Researcher: The target is a DUF4375 domain-containing protein from an unclassified Porphyromonas, or possibly one domain of it: MSTREKQLELITGLFCDLLRESNPNRLQVGLSDLFVQINPTTGEVSLFSDEDELLGSCTIFSWAKGNDSDYQAVVAEALPILREAVAILEQRGWWQHNLFERPFSVELVSQDFETIEELLFLDDDLVKVTTPLLQGLNEDLDKFLADLLGDLK

The starting binder is a nanobody, numbered sequentially along its chain: QVKLQQSGGGLVQPGGSLRLSCAASESISSAYLLGWYRQAPGNQRELVATIRSGGRTKYADSVKGRFTISRDNAKNTVYLQMNNLEPGDTAVYYCNLRIALGWDEREDYWGQGTQVTVSS

The predicted pose of the binder on its target:
């Protein structure tokens, strides 16, 4: 599995954990905004609620650049992966869950929670997602995603 | 330390209007989230409205269309305009300001509370 595919697996897994019944920290109340924050020192990717509660995290070690001065490089590397993860889940209807209250957004945010990029916007009649060029997924990644999405049922 | 001073509450008849103000001792331009919460006796504190640094607002369903949150960064003040008030809006209203201190650290600041009473 390529580095890109491993990163995609980690990020999609991080999102899917929000609704996974086996996760004791899963969402139990409605959410209107989901914030993605990346620490360029550690490579930690964190999900925060619109009430600023930490919902989950994972570490992507190649995104750890050692200091804040490399933040723009981390964003440039991460953004395609984040957009792809969001788009894959949208194609499979994952964001349609009723705990995602419309209007709903997923946003990449800075250290100060200022929006860097809007990754997803959902309203009653409107879906806005940046659609990446999805390259073929290997069989292992497809199975991983299918298992993750199956657990949400 | 940011200090928040609230004003503008009181007694009003149903259908009336009030404007709540919350003045910060320091610049609010560094806050990524400003909000109003309320707590009626015997209930938990609940969200009323928030406004983010980019201007995006969120409202509780019970107040949508009647309440408007706004901010004036030059005056370091956040407002809640409350129109068409109902007895169910009776509560102590609290303003809240949130600042990021680092990648994993946040600080909440709360106003002292102001009573809003809607009664005929």
């Amino acid at each position: 599995m390529s580095t890109r595919e491993k990163q995609l697996e980690l990020i999609t897994g991080l999102f899917c954990d929000l609704l996974r019944e086996s996760n004791p920290n899963r969402l139990q109340v409605g959410l209107s905004d989901l914030f993605v924050q990346i620490n360029p020192t550690t490579g930690e990717v964190s999900l925060f609620s619109d009430e600023d509660e930490l919902l989950g995290s994972c570490t992507i070690f190649s995104w750890a650049k050692g200091n804040d001065s490399d933040y723009q490089a981390v964003v440039a590397e991460a953004l395609p992966i984040l957009r792809e993860a969001v788009a894959i889940l949208e194609q499979r209807g994952w964001w349609q869950h009723n705990l995602f209250e419309r209007p709903f957004s997923v946003e990449l945010v800075s250290q100060d929670f200022e929006t860097i990029e809007e990754l997803l916007f959902l309203d009653d009649d409107l879906v806005k997602v940046t659609t990446p060029l999805l390259q073929g997924l290997n069989e292992d990644l497809d199975k991983f995603l299918a298992d993750l999405l199956g657990d949400l049922k | 330390q940011v200090k928040l001073q609230q004003s503008g509450g009181g007694l009003v008849q149903p259908g009336g209007s009030l404007r709540l103000s919350c003045a910060a001792s320091e610049s609010i331009s560094s806050a990524y989230l400003l909000g109003w919460y309320r707590q009626a006796p015997g209930n938990q504190r609940e969200l009323v409205a928030t406004i983010r640094s980019g201007g995006r607002t969120k409202y509780a369903d019970s107040v949508k269309g009647r309440f408007t949150i706004s901010r004036d960064n030059a005056k370091n003040t956040v407002y809640l305009q409350m129109n068409n008030l109902e007895p169910g809006d009776t509560a102590v209203y609290y303003c809240n300001l949130r600042i990021a201190l680092g990648w994993d650290e946040r600080e909440d600041y709360w106003g002292q509370g102001t009573q809003v009473t809607v009664s005929s």

How does it sit?

Modeller: It has no reliably predicted position on the target. All structures and all verdicts on binding here come from computation, not measurement.

Researcher: What do the nanobody mutations S53->D and K58->P do in CDR2?

Modeller: Neither original residue has contacts we can assign. The variant underperforms in silico and still lacks a dependable pose, so contacts cannot say why.

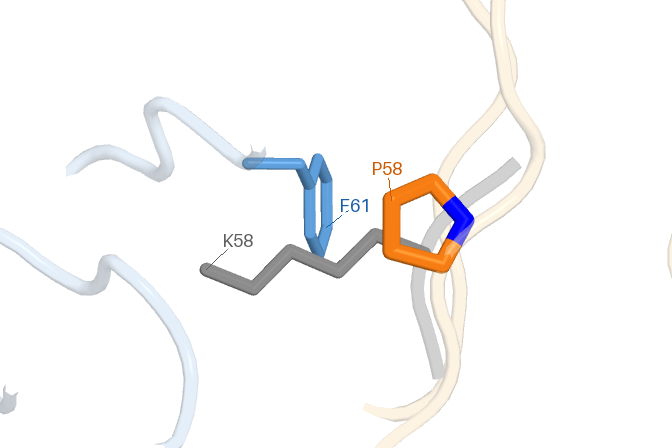
K58->P near target F61, with the old side chain in gray, the new in orange and target residues in blue. Each close-up shows one of several predicted models, with close polar atoms joined by dashes; the discussion ignores those that don't recur across predictions.

Researcher: And S53->F with R56->Y, two aromatics in the same loop?

Modeller: Again the original contacts are unknown. The predicted effect is negative, and the placement remains uncertain. The starting design stays as the baseline.

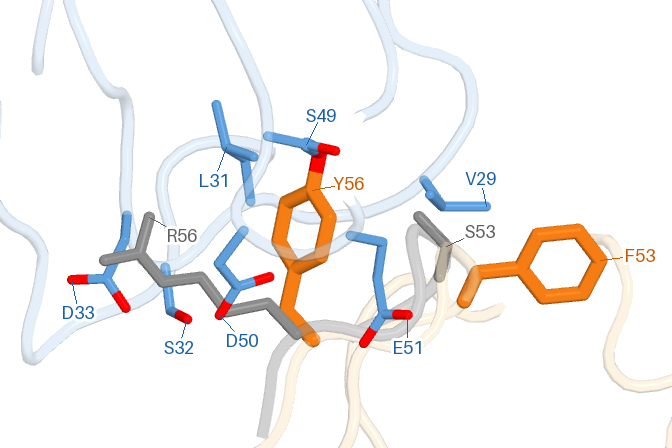
S53->F and R56->Y, with target S32, D33, D50 and E51.

Researcher: What about G102->F and R106->K in CDR3?

Modeller: Neither has known partners at this stage. This pair also underperforms in silico, with no trustworthy pose to explain it.

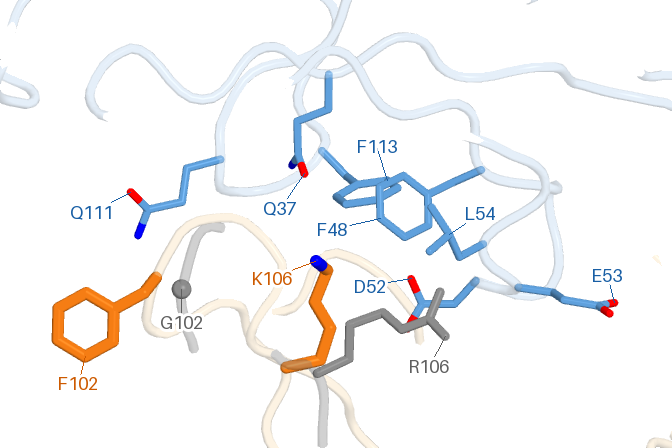
G102->F and R106->K, with target Q37, D52, Q111 and F113.

Researcher: And G102->S alone?

Modeller: From that same unplaced glycine, the predicted effect is strongly positive, and this becomes the baseline. The nanobody now has a defined pose, yet S102 only grazes target Q111, too little to explain the gain. Serine may restrict the loop's flexibility while adding little bulk.

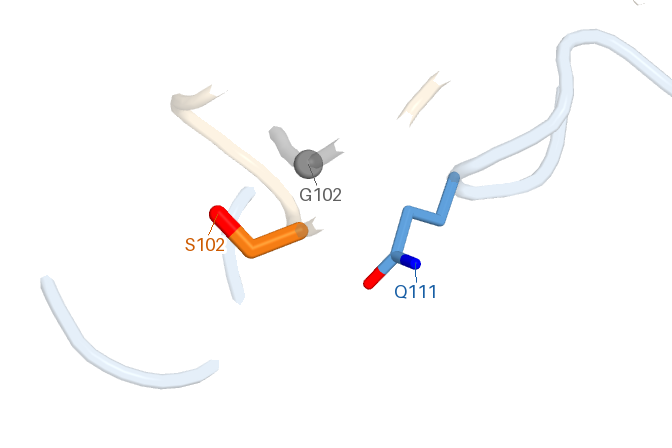
G102->S, with target Q111.

Researcher: What happens with A100->G and D104->N in that loop?

Modeller: A100 rests against target Q111, and D104 brushes target N39. The variant underperforms badly in silico, and the pose becomes uncertain. Losing alanine's methyl group could loosen the loop, but the two mutations cannot be separated.

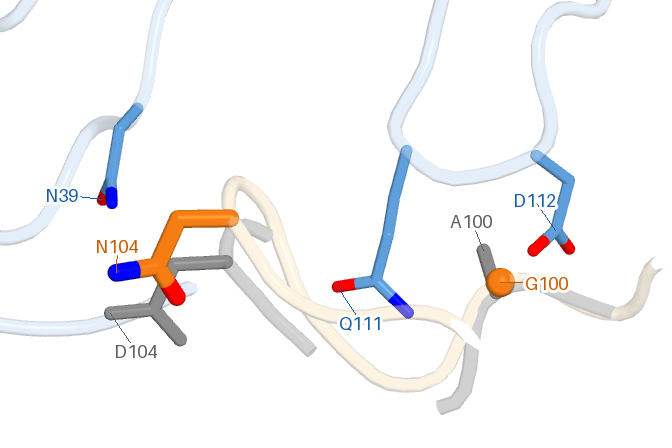
A100->G and D104->N, with target N39, Q111 and D112.

Researcher: How about D104->G by itself?

Modeller: It removes the side chain that brushes target N39. The predicted effect is strongly negative. The backbone of G104 hydrogen-bonds to target Q37, but other contacts shift. Binder K58 trades its packing and salt bridge with target E51 for a salt bridge with target D33, and binder R106 replaces binder L33 against target D52. That rearrangement may cost more than the new bond provides.

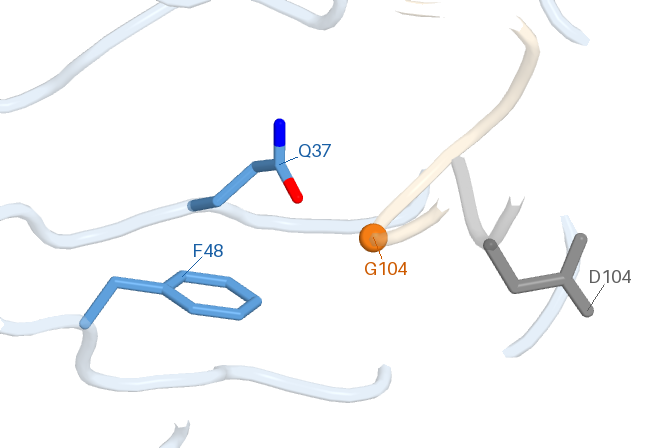
D104->G, with target Q37 and F48.

Researcher: What does K58->N do in CDR2?

Modeller: K58 lies against target D50 and E51 and forms salt bridges with both. In silico the variant underperforms by a wide margin, with no reliable pose. A short, neutral asparagine probably cannot replace lysine's reach and charge at this acidic loop.

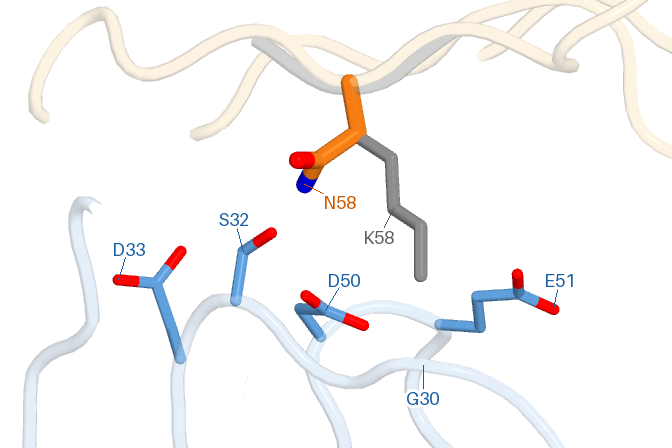
K58->N, with target D33, D50 and E51.

Researcher: And W103->V in CDR3?

Modeller: W103 nestles among target Q37, I38, N39, P40, Y71, S110 and Q111, and hydrogen-bonds to D68 and Q111. The predicted effect is sharply negative, and the placement is no longer clear. Valine is probably far too small to fill that site.

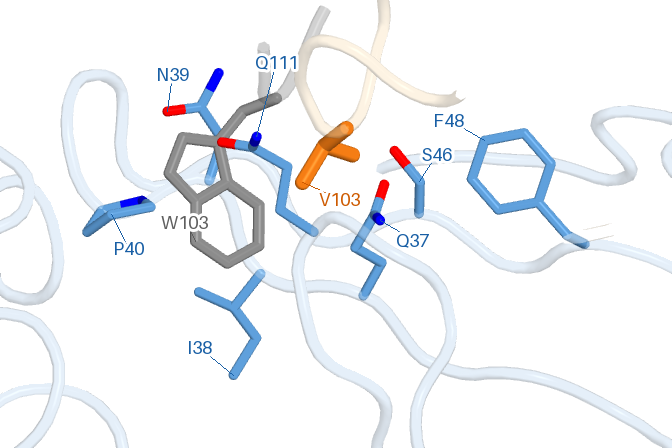
W103->V, with target Q37, I38, N39, P40 and Q111.

Researcher: What about L101->W nearby?

Modeller: L101 makes only glancing contact with target Q111. The variant heavily underperforms in silico and loses its defined pose. So slight a contact does not explain that, though the bulky ring might alter the loop's shape.

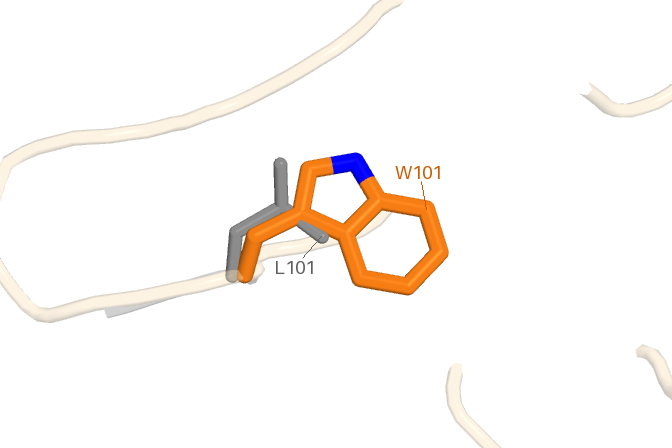
L101->W, with no target residue close enough to be drawn.

Researcher: How do R52->T and S53->V fare in CDR2?

Modeller: Binder R52 leans on target F35, while S53 skims target E114. Together the mutations have a large negative predicted effect and leave the pose unresolved. Threonine may fall short of the ring that arginine reaches, but valine could also contribute.

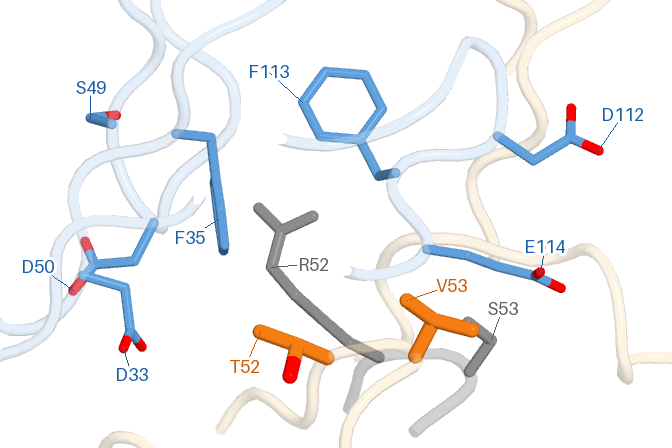
R52->T and S53->V, with target D33, F35 and E114.

Researcher: And Y32->D in CDR1?

Modeller: Y32 hydrogen-bonds to target D52 and sits against D52, D112 and F113. The variant underperforms severely in silico, without a credible pose. It likely suffers both from losing the ring and from placing a negative charge beside two target aspartates.

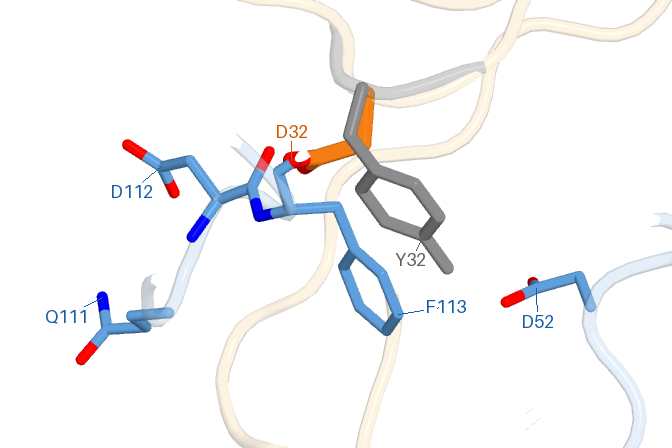
Y32->D, with target D52, D112 and F113.

Researcher: What does W103->F do?

Modeller: It replaces the tryptophan that spans target Q37 to P40, Y71, S110 and Q111 and hydrogen-bonds to D68 and Q111. The predicted effect is strongly negative, and the pose is again uncertain. Since valine and phenylalanine both fare poorly, the site probably needs tryptophan's size, its ring NH, or both.

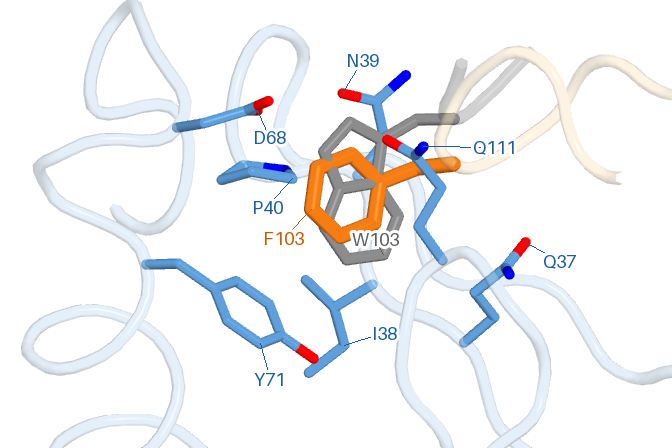
W103->F, with target Q37, P40, D68, Y71 and Q111.

Researcher: And T50->N in CDR2?

Modeller: Binder T50 makes only faint contact with target D50. The variant outperforms in silico and is the new baseline. N50 hydrogen-bonds to the backbone of target D50, so its amide seems to reach a partner that threonine misses.

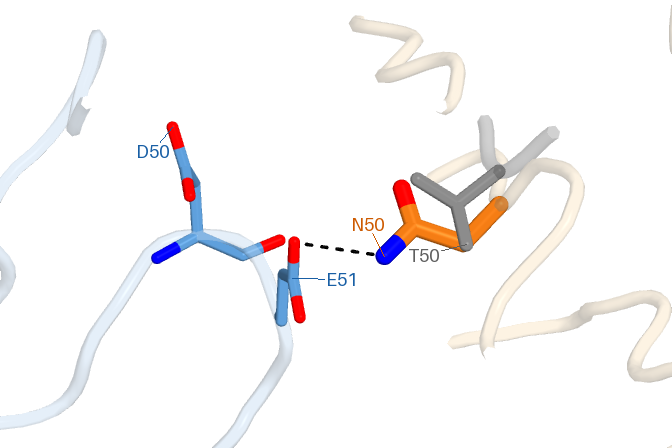
T50->N, with target D50 and E51.

Researcher: What about Y32->K with S53->Q?

Modeller: Y32 still hydrogen-bonds to target D52 and lies against it and F113, while S53 grazes target E114. The predicted effect is heavily negative, with no dependable pose. Variants with either charge at position 32 do poorly, which suggests the ring matters, although Q53 may share the blame here.

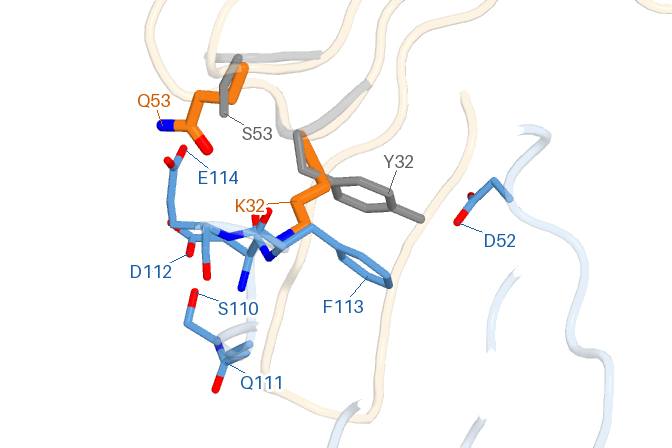
Y32->K and S53->Q, with target D52, F113 and E114.

Researcher: And S53->K with D104->G?

Modeller: S53 has its light contact with target E114, and D104 with target N39. This variant outperforms in silico and becomes the baseline. K53 forms a salt bridge with target E114, and the G104 backbone hydrogen-bonds to target Q37. Binder A100 moves from target Q111 to D112. Binder W103 gains packing on target D68 but loses a hydrogen bond to Q111, and binder R106 loses one to target Q37.

The salt bridge is a plausible source of the gain. However, S53->K never appears alone, and the poor showing of D104->G alone predates N50, so the credit stays with the pair in this background.

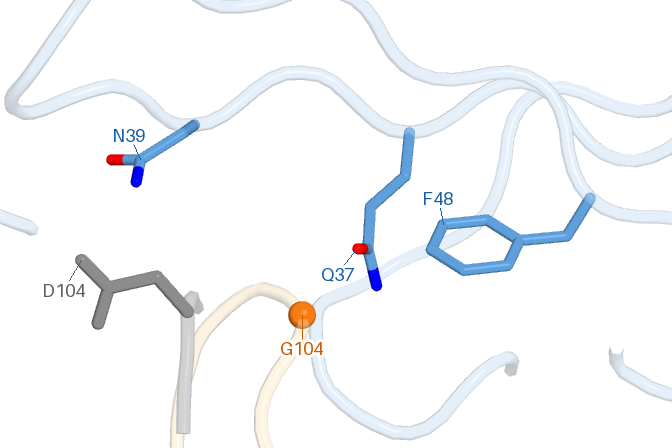
D104->G, with target Q37, N39 and F48.

Researcher: Which design is best overall?

Modeller: That last variant, carrying T50->N, S53->K, G102->S and D104->G. It far outperforms the start in silico, and its interface is predicted with confidence: QVKLQQSGGGLVQPGGSLRLSCAASESISSAYLLGWYRQAPGNQRELVANIRKGGRTKYADSVKGRFTISRDNAKNTVYLQMNNLEPGDTAVYYCNLRIALSWGEREDYWGQGTQVTVSS

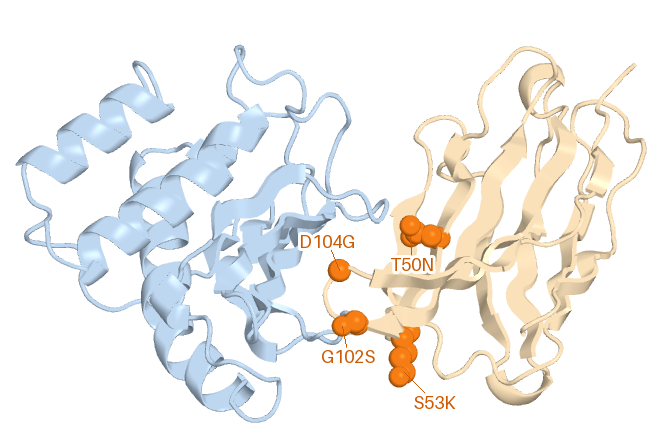
The final complex, with the target in pale blue, the binder in pale orange and the side chains that differ from the start as orange spheres.

Researcher: What does this target want from a binder?

Modeller: The predictions favor aromatic anchors and positive charges facing its acidic surface. Binder W103 fills the site bounded by target Q37 to P40, D68, Y71 and Q111, and binder Y32 covers target D52 and F113. Binder K58 pairs with target D50, K53 with E114, R56 with D33 and E107, and both R98 and R106 with D52, though only K58 is probed alone. Binder R52 rests on target F35, and an amide at binder position 50 reaches the target's backbone.

In CDR3, the predictions favor serine at 102, and glycine at 104 only in the design that also has N50 and K53. They disfavor shrinking W103, swapping Y32 for a charged residue, neutralizing K58 and putting tryptophan at 101.